# Fitting a nanobody to a helical site on a transposase

A protein surface that mixes charged and oily side chains poses a chemical problem: a binder must cover the nonpolar patches without stranding the charges beside them. The largely helical site on this transposase was such a surface, and the binder was a nanobody.

Target sequence: MCDITLQIRLKPGQAEAYLRWITCQYEQLMSACWYDDKYRYTPQGLRGPKILQDHPHIAGLNRTARELVKQLKAAEVPA

Starting nanobody: EVQLVESGGGLVQAGGSLRLSCVASGIAVDEHVLAWYRQPPGNERDWVATIVLRILRYADSVKGRFTVSRDNAKNTLYLQMNSLEPEDTATYYCWDQFNPIWGQGTLVTVSS

A model of the two together, with the target as the first chain:
């Protein structure tokens, strides 16, 4: 099954608020999991990906955050 | 290959200042969500500060004393630490959320 593509329109303030919220969710997840017994013995290069694999909603939000950064940066420098 | 390399740590007296650097390669620092974390001796890593675009966020324990910034031309993230306290003693790590990846860390020791 191919990746799912969504197109949405957000006001700049909505995009910034959403980006801020996503980064907070990601930070909270990583803080909660990094030293949890389920993950703490996983080598550090593999631990982040394993945590994201177990939390696909946060992994999806992280991909959204990457796109929000790209679009917000592009809007900062009008042609 | 993405790398983050921290530097600028050292021994400093309480009340003093240090500036940490995190030189990035394989990413552009103005296109990622970047953060500083710290790990006090014998403790877990704690979030310190995050920078993405113009958004800056700080842990309550460092607000007003620490400033995160970046220099896009040098592809470098900075943490300016002022009014240092012994409780700030830790290894400080640069973090890229999108990979995700840590740097190797730089040790800051604040003596009383």
């Amino acid at each position: 099954m191919c990746d799912i593509t969504l197109q949405i329109r957000l006001k700049p303030g909505q995009a910034e608020a959403y980006l801020r919220w996503i980064t907070c969710q990601y930070e909270q997840l990583m803080s909660a999991c990094w030293y949890d017994d389920k993950y703490r013995y996983t080598p550090q290069g593999l631990r982040g990906p394993k945590i994201l694999q177990d939390h696909p909603h946060i992994a999806g939000l992280n991909r959204t955050a990457r796109e929000l950064v790209k679009q917000l940066k592009a809007a900062e420098v009008p042609a | 290959e993405v790398q983050l390399v921290e530097s600028g740590g050292g021994l400093v007296q309480a009340g003093g200042s240090l500036r940490l650097s995190c030189v990035a390669s394989g990413i552009a620092v103005d296109e990622h969500v970047l953060a500083w974390y710290r790990q006090p001796p014998g403790n877990e890593r704690d979030w310190v500060a995050t920078i993405v675009l113009r958004i800056l966020r700080y842990a309550d324990s460092v607000k007003g004393r620490f400033t995160v910034s970046r220099d896009n031309a040098k592809n470098t993230l900075y943490l300016q630490m002022n009014s240092l306290e012994p409780e700030d003693t830790a290894t400080y790590y640069c973090w890229d959320q999108f990979n995700p990846i840590w740097g190797q860390g730089t040790l800051v020791t604040v003596s009383s």

Nothing was measured in a laboratory; every structure and outcome here was computed. Residues are numbered sequentially along each chain, without an antibody numbering scheme.

In the starting model, the nanobody's first binding loop, CDR1, paired acidic side chains with the target's Lys73. CDR2 lay against target Leu19, Arg20, Val69 and Leu72, while CDR3 reached target Tyr26, Pro49, Asn62 and Arg66. Each variant mutated the nanobody and was compared with the current lead, the best design up to that point.

## Variant 1: Arg57 to Asp and Phe98 to Asn

Changing Arg57 to Asp in CDR2 and Phe98 to Asn in CDR3 weakened predicted binding. Asp57 turned a like-charge encounter with target Arg20 into a salt bridge, but gave up the bridge to target Glu27. Asn98 hydrogen-bonded to target Asn62 while losing the ring's contact with Ala65 and Val69. Either trade could have been costly, and neither mutation was kept.

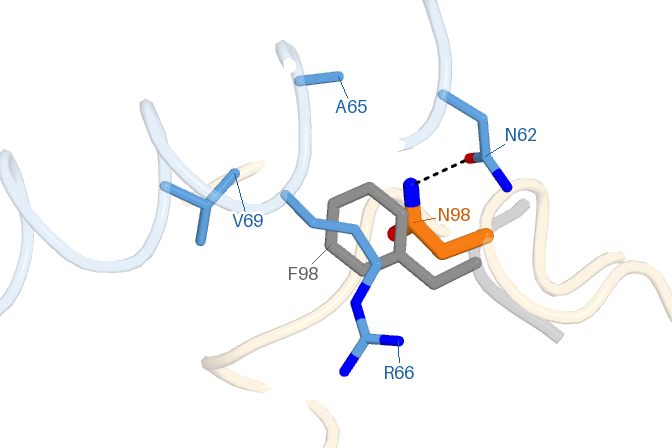
Phe98 to Asn near target Asn62, Ala65, Arg66 and Val69, with the old side chain gray, the new one orange and target residues blue. Each close-up shows one of several predicted models, with close polar atoms joined by dashes; the text goes by what most predictions agree on, which may be fewer bonds.

## Variant 2: Phe98 to Glu

With Phe98 to Glu alone, predicted binding was stronger. Phenylalanine had rested against target Ala65, Arg66 and Val69. Glutamate stayed against Arg66, formed a salt bridge with it and made a backbone hydrogen bond to target Asn62. In this setting, the charge pair plausibly outweighed the lost nonpolar contact. This became the current lead.

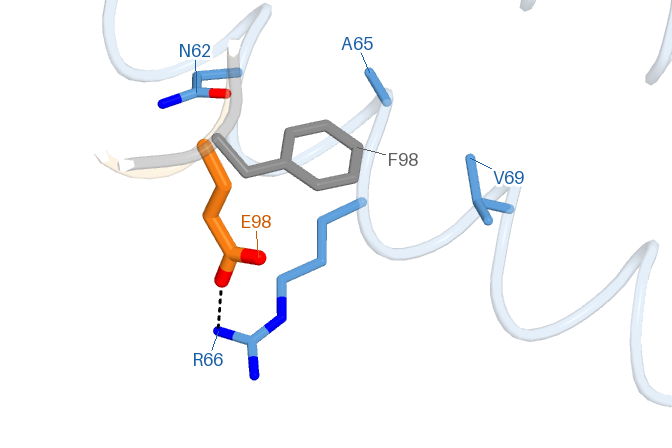
Phe98 to Glu beside target Asn62, Ala65, Arg66 and Val69.

## Variant 3: Glu98 to Leu

The mutation Glu98 to Leu gave weaker predicted binding. Leucine still touched target Arg66 and bonded to it through the backbone, but an uncharged side chain cannot form a salt bridge. That loss probably contributed, and Glu98 stayed.

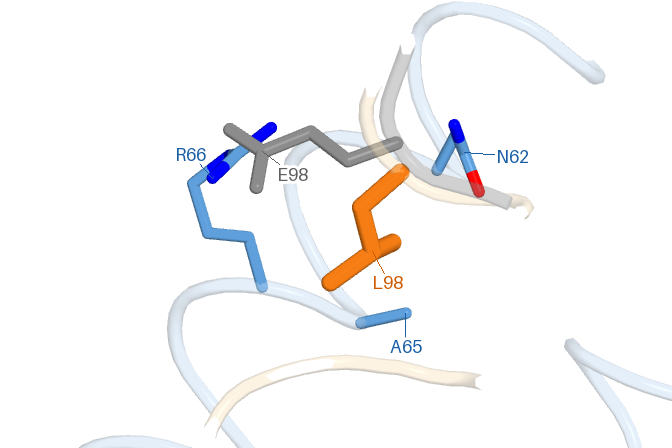
Glu98 to Leu beside target Asn62, Ala65 and Arg66.

## Variant 4: Glu98 to Leu and Pro100 to Met

Combining Glu98 to Leu with Pro100 to Met, also in CDR3, strengthened predicted binding. Leu98 again lacked the salt bridge, but made backbone hydrogen bonds to target Asn62 and Arg66. Pro100 had touched target Met30, Gly48 and Leu52; methionine lay against Gly48, Pro49 and Leu52.

Because Leu98 alone had been unfavorable, the comparison pointed to position 100. Methionine may have suited the nonpolar patch, or removing proline may have freed the loop to settle differently. Both mutations entered the current lead.

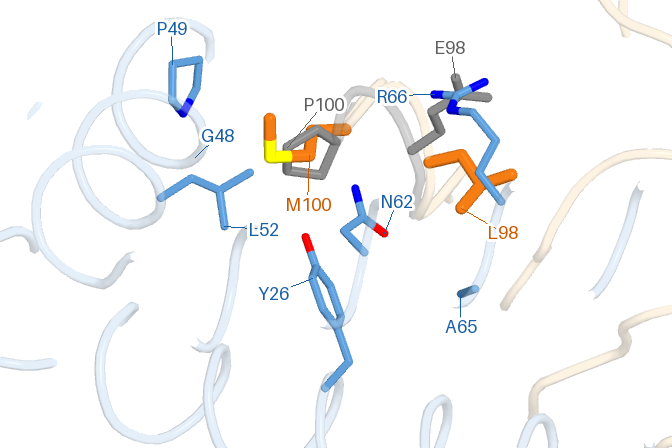
Pro100 to Met and Glu98 to Leu among target Tyr26, Gly48, Pro49, Leu52, Asn62 and Arg66.

## Variant 5: Gln97 to Pro

Replacing CDR3's Gln97 with Pro made predicted binding stronger. Glutamine had touched target Tyr26 and hydrogen-bonded to Asn62. Proline gave up that bond, but made a backbone hydrogen bond to Tyr26 and fitted against both Tyr26 and Glu27. The nanobody's Thr50 also regained a hydrogen bond to target Glu27. Proline restricts backbone rotation, so it may have held the loop in a useful shape. Pro97 was carried forward.

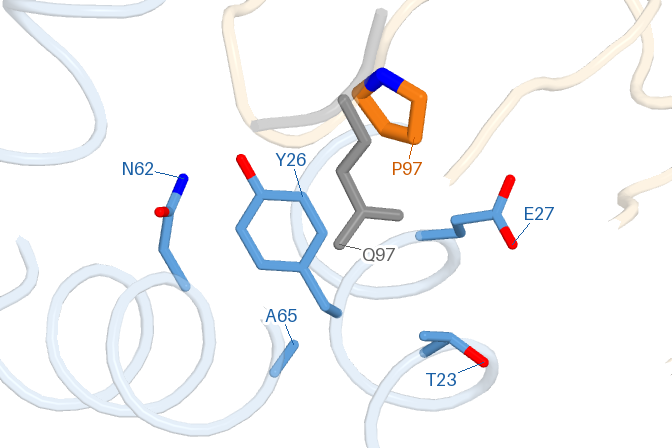
Gln97 to Pro near target Thr23, Tyr26, Glu27 and Asn62.

## Variant 6: Leu98 to Phe

Returning Leu98 to Phe weakened predicted binding. Both residues touched target Tyr26, Asn62, Ala65 and Arg66 and made the same backbone bonds, so the local contacts did not explain the result. The nanobody's Val33 lost touch with target Thr23, perhaps reflecting a small adjustment around the ring. Leucine was retained.

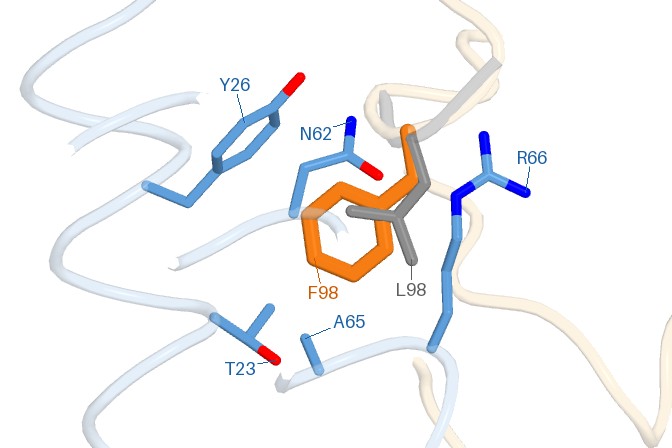
Leu98 to Phe among target Thr23, Tyr26, Asn62, Ala65 and Arg66.

## Variant 7: Leu98 to Phe and Met100 to Asp

Predicted binding was weaker when Leu98 to Phe was paired with Met100 to Asp. Phe98 kept leucine's contacts and added target Thr23. Asp100 hydrogen-bonded to the backbone of target Gly48 and touched Trp34, but no longer reached Met30 or Leu52. Since Phe98 was unfavorable by itself, the aspartate could not be blamed separately. The current lead stood.

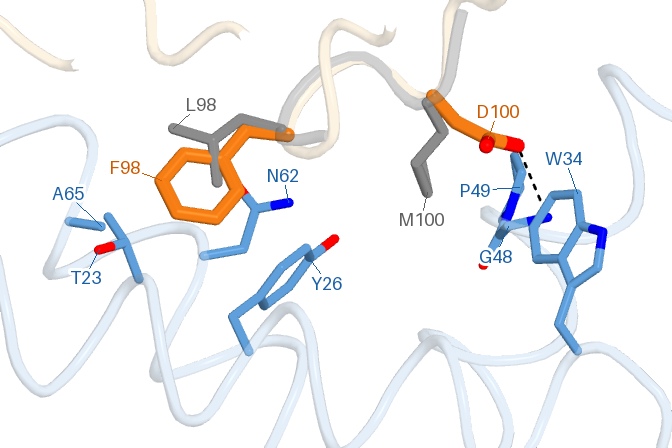
Leu98 to Phe and Met100 to Asp near target Tyr26, Trp34, Gly48, Pro49 and Asn62.

## Variant 8: Leu98 to Asn and Met100 to Tyr

Mutating Leu98 to Asn and Met100 to Tyr left predicted binding far weaker. The model could not place this nanobody reliably, so its new contacts were unknown. A polar amide replaced the leucine beside target Tyr26 and Ala65, and a bulky ring replaced the flexible chain beside target Pro49 and Leu52. Either might have disturbed the fit, and both were discarded.

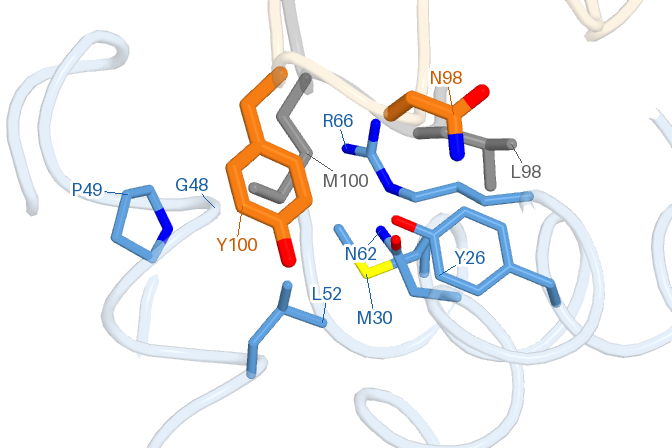
Leu98 to Asn and Met100 to Tyr, with the variant laid onto the earlier design's pose near target Tyr26, Met30, Pro49, Leu52 and Arg66.

## Variant 9: Met100 to Ala

Shortening Met100 to Ala left predicted binding about the same. Alanine touched target Trp34 in place of methionine's partners, Met30, Gly48, Pro49 and Leu52. Those contacts were apparently dispensable in the current lead, suggesting that the gain in variant 4 owed something to removing proline. With no clear advantage to alanine, Met100 remained.

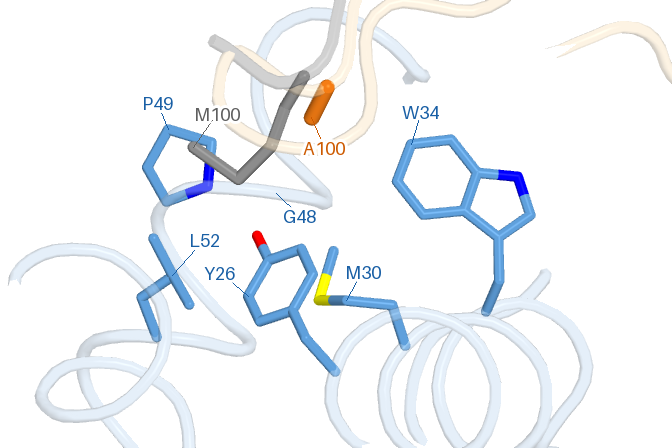
Met100 to Ala near target Met30, Trp34, Gly48, Pro49 and Leu52.

## Variant 10: Ile55 to Leu and Met100 to Gly

Ile55 to Leu in CDR2, together with Met100 to Gly, produced weaker predicted binding. Leu55 preserved isoleucine's contacts with target Glu16, Leu19 and Arg20. Gly100 left methionine's patch and only grazed target Trp34 and Gln44, while the nanobody's Trp95 lost contact with Trp34. Glycine may have loosened CDR3, although the mutations were not tested separately. Neither was adopted.

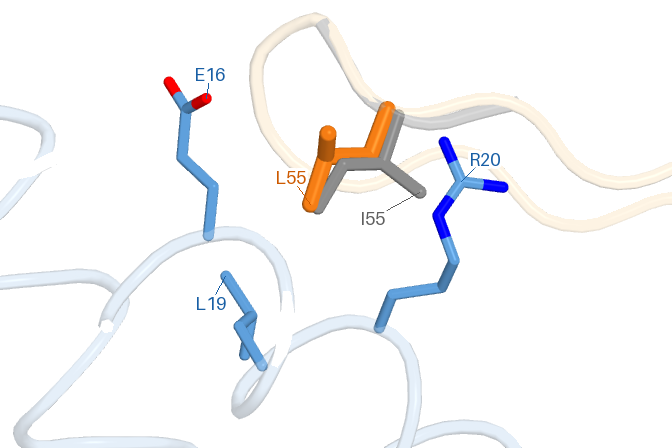
Ile55 to Leu beside target Glu16, Leu19 and Arg20.

## Variant 11: Arg54 to Lys and Leu98 to Glu

With Arg54 to Lys in CDR2 and Leu98 to Glu, predicted binding became far weaker. The nanobody shifted on the target, and position 54 exchanged a salt bridge to target Glu16 for one to Glu76. Glu98 paired with target Arg63 and Arg66 but lost leucine's contacts with Tyr26, Asn62 and Ala65. Glutamate had helped in variant 2, so its value may depend on the surrounding loop, or Lys54 may have been responsible. The pair was dropped.

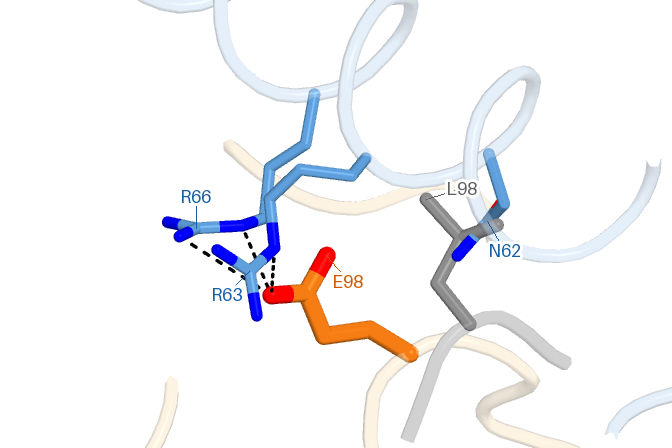
Leu98 to Glu near target Asn62, Arg63 and Arg66, with the old binder laid onto the new pose.

## Variant 12: Thr50 to Asn and Leu98 to Lys

Substituting Thr50 to Asn in CDR2 and Leu98 to Lys made predicted binding far weaker. No dependable binding arrangement emerged. Threonine had hydrogen-bonded to target Glu27, and lysine would have brought a positive charge close to target Arg66. A disrupted bond and charge repulsion were both possible causes. The current lead was unchanged.

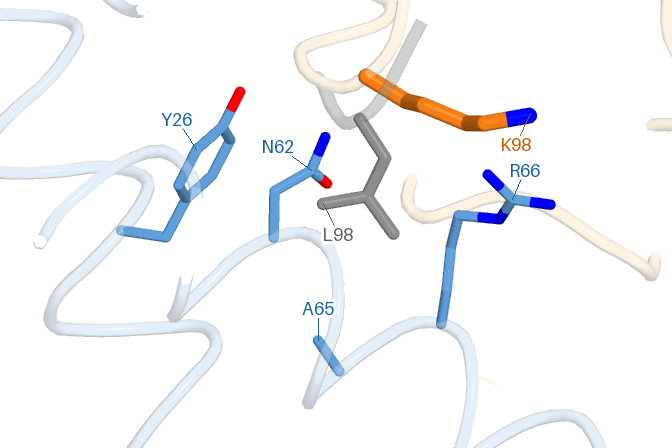
Leu98 to Lys, shown with target Tyr26, Asn62, Ala65 and Arg66.

## Variant 13: Ala35 to Gly and Asn99 to Ser

Ala35 to Gly in CDR1 and Asn99 to Ser in CDR3 together weakened predicted binding. Alanine had only brushed target Glu27, and glycine made no consistent contact. Asn99 had hydrogen-bonded to target Arg66, which the shorter serine scarcely reached. The missing bond offered one explanation, though glycine could also have destabilized the nanobody locally. Both were set aside.

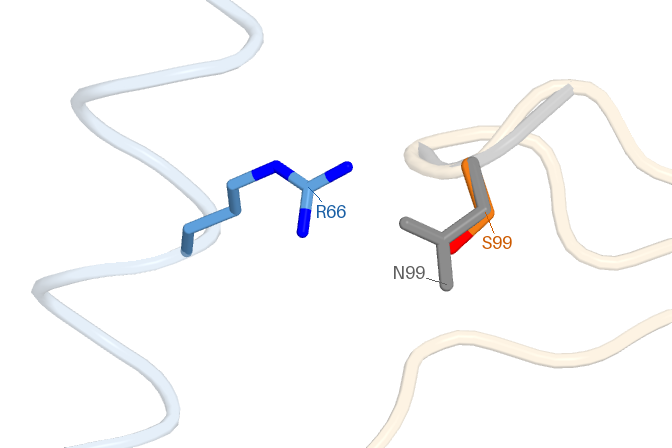
Asn99 to Ser beside target Arg66.

## Variant 14: Val33 to Ile

Enlarging CDR1's Val33 to Ile made little difference to predicted binding. Isoleucine kept valine's contact with target Thr23 and also reached Val69. There seemed to be room for the extra carbon but little reward for it, so valine stayed.

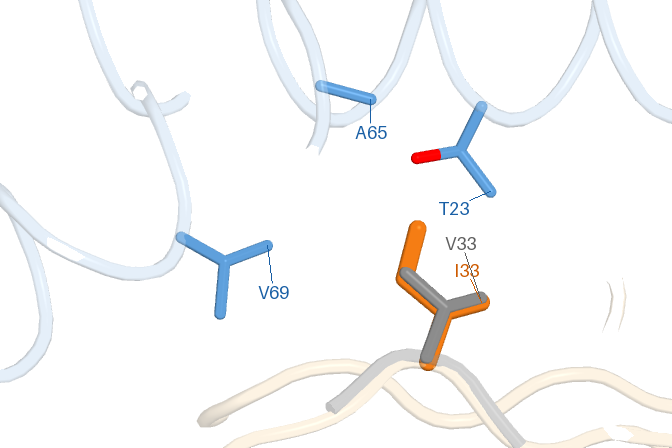
Val33 to Ile near target Thr23, Ala65 and Val69.

## Variant 15: Arg54 to Ala and Leu98 to Trp

Predicted binding was far weaker after changing Arg54 to Ala and Leu98 to Trp. Alanine removed the salt bridge to target Glu16. Tryptophan kept the backbone bonds and reached target Val69, but no longer lay against Tyr26. The nanobody's Val33 also parted from target Thr23. Lost charge pairing and excess bulk could each have contributed, and neither mutation was retained.

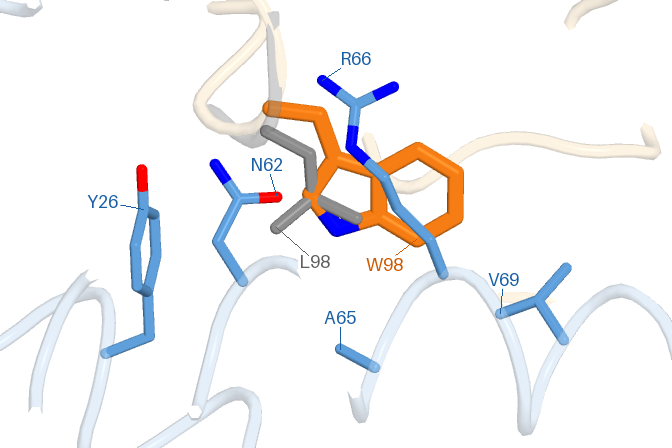
Leu98 to Trp among target Tyr26, Asn62, Ala65, Arg66 and Val69.

## Variant 16: Leu53 to Gly

The single CDR2 mutation Leu53 to Gly weakened predicted binding. Leucine had nestled against target Val69, Leu72 and Lys73, whose long side chain offers nonpolar surface despite its charged tip. Glycine maintained none of these contacts, probably leaving the patch uncovered. Leu53 was kept.

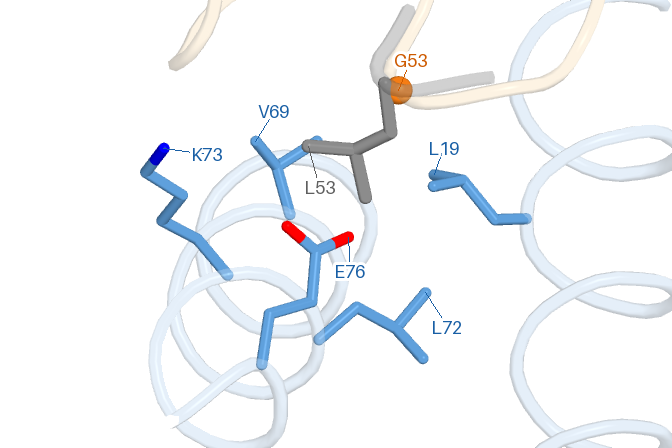
Leu53 to Gly near target Leu19, Val69, Leu72, Lys73 and Glu76.

## Variant 17: Leu98 to Phe and Met100 to Ala

Bringing together Leu98 to Phe and Met100 to Ala gave far weaker predicted binding. Phe98 reproduced leucine's contacts, while Ala100 only skimmed target Trp34, Gln44 and Gly48. Separately, phenylalanine had been unfavorable and alanine roughly neutral. The larger combined loss suggested that methionine's support mattered more when position 98 was less well fitted. Neither change was carried forward.

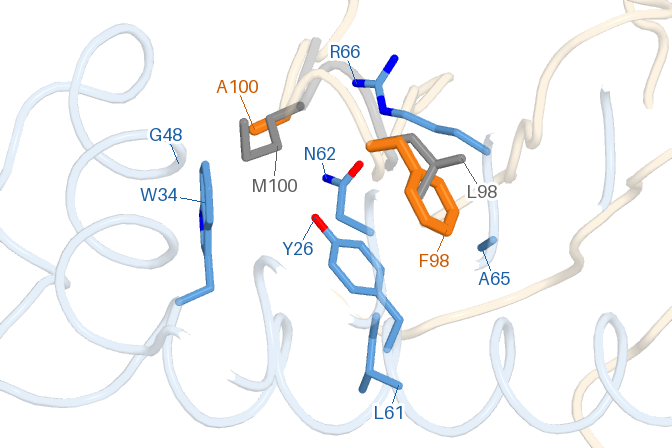
Leu98 to Phe and Met100 to Ala near target Tyr26, Trp34, Gly48, Asn62 and Arg66.

## The resulting nanobody

The best design was variant 5, which differed from the start by Gln97 to Pro, Phe98 to Leu and Pro100 to Met. Its predicted binding was far stronger than that of the starting nanobody, and its interface was modelled with confidence.

Final sequence: EVQLVESGGGLVQAGGSLRLSCVASGIAVDEHVLAWYRQPPGNERDWVATIVLRILRYADSVKGRFTVSRDNAKNTLYLQMNSLEPEDTATYYCWDPLNMIWGQGTLVTVSS

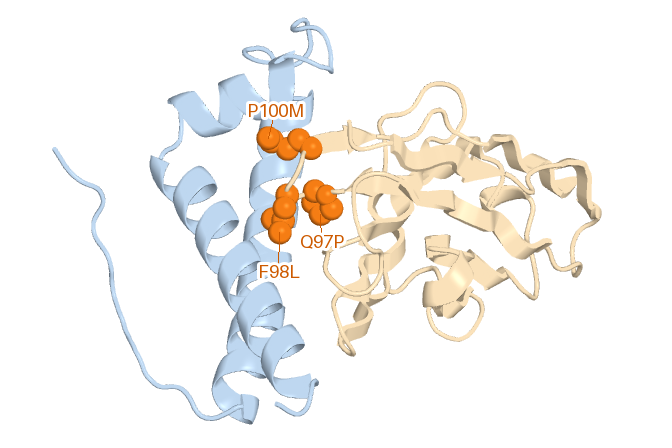
The final complex, with the target pale blue, the nanobody pale orange and side chains that differ from the start as orange spheres.

## What this target wants from a binder

The predictions favored a well-shaped CDR3, with proline at 97 against target Tyr26 and Glu27, and a medium-sized nonpolar residue at 98 beside target Asn62, Ala65 and Arg66. Leucine served there once the neighboring positions had changed, whereas glutamate was preferred in the earlier loop. At 100, methionine covered target Met30, Gly48, Pro49 and Leu52, and alanine sufficed alongside Leu98 but not Phe98.

In CDR2, the predictions favored a nonpolar side chain at 53 to cover target Val69 and Leu72. They also supported keeping the nanobody's polar links: Arg54 to target Glu16, Thr50 and Arg57 to target Glu27, and Asn99 to target Arg66. That evidence was less direct, because those residues were changed only in paired mutations.

The choices to avoid, on these predictions, were glycine at 53 and phenylalanine at 98. Tryptophan, asparagine or lysine at 98, and glycine, aspartate or tyrosine at 100, were suspect but never isolated. Extra contacts or salt bridges did not by themselves ensure stronger predicted binding, so each side chain had to be judged together with its neighbors.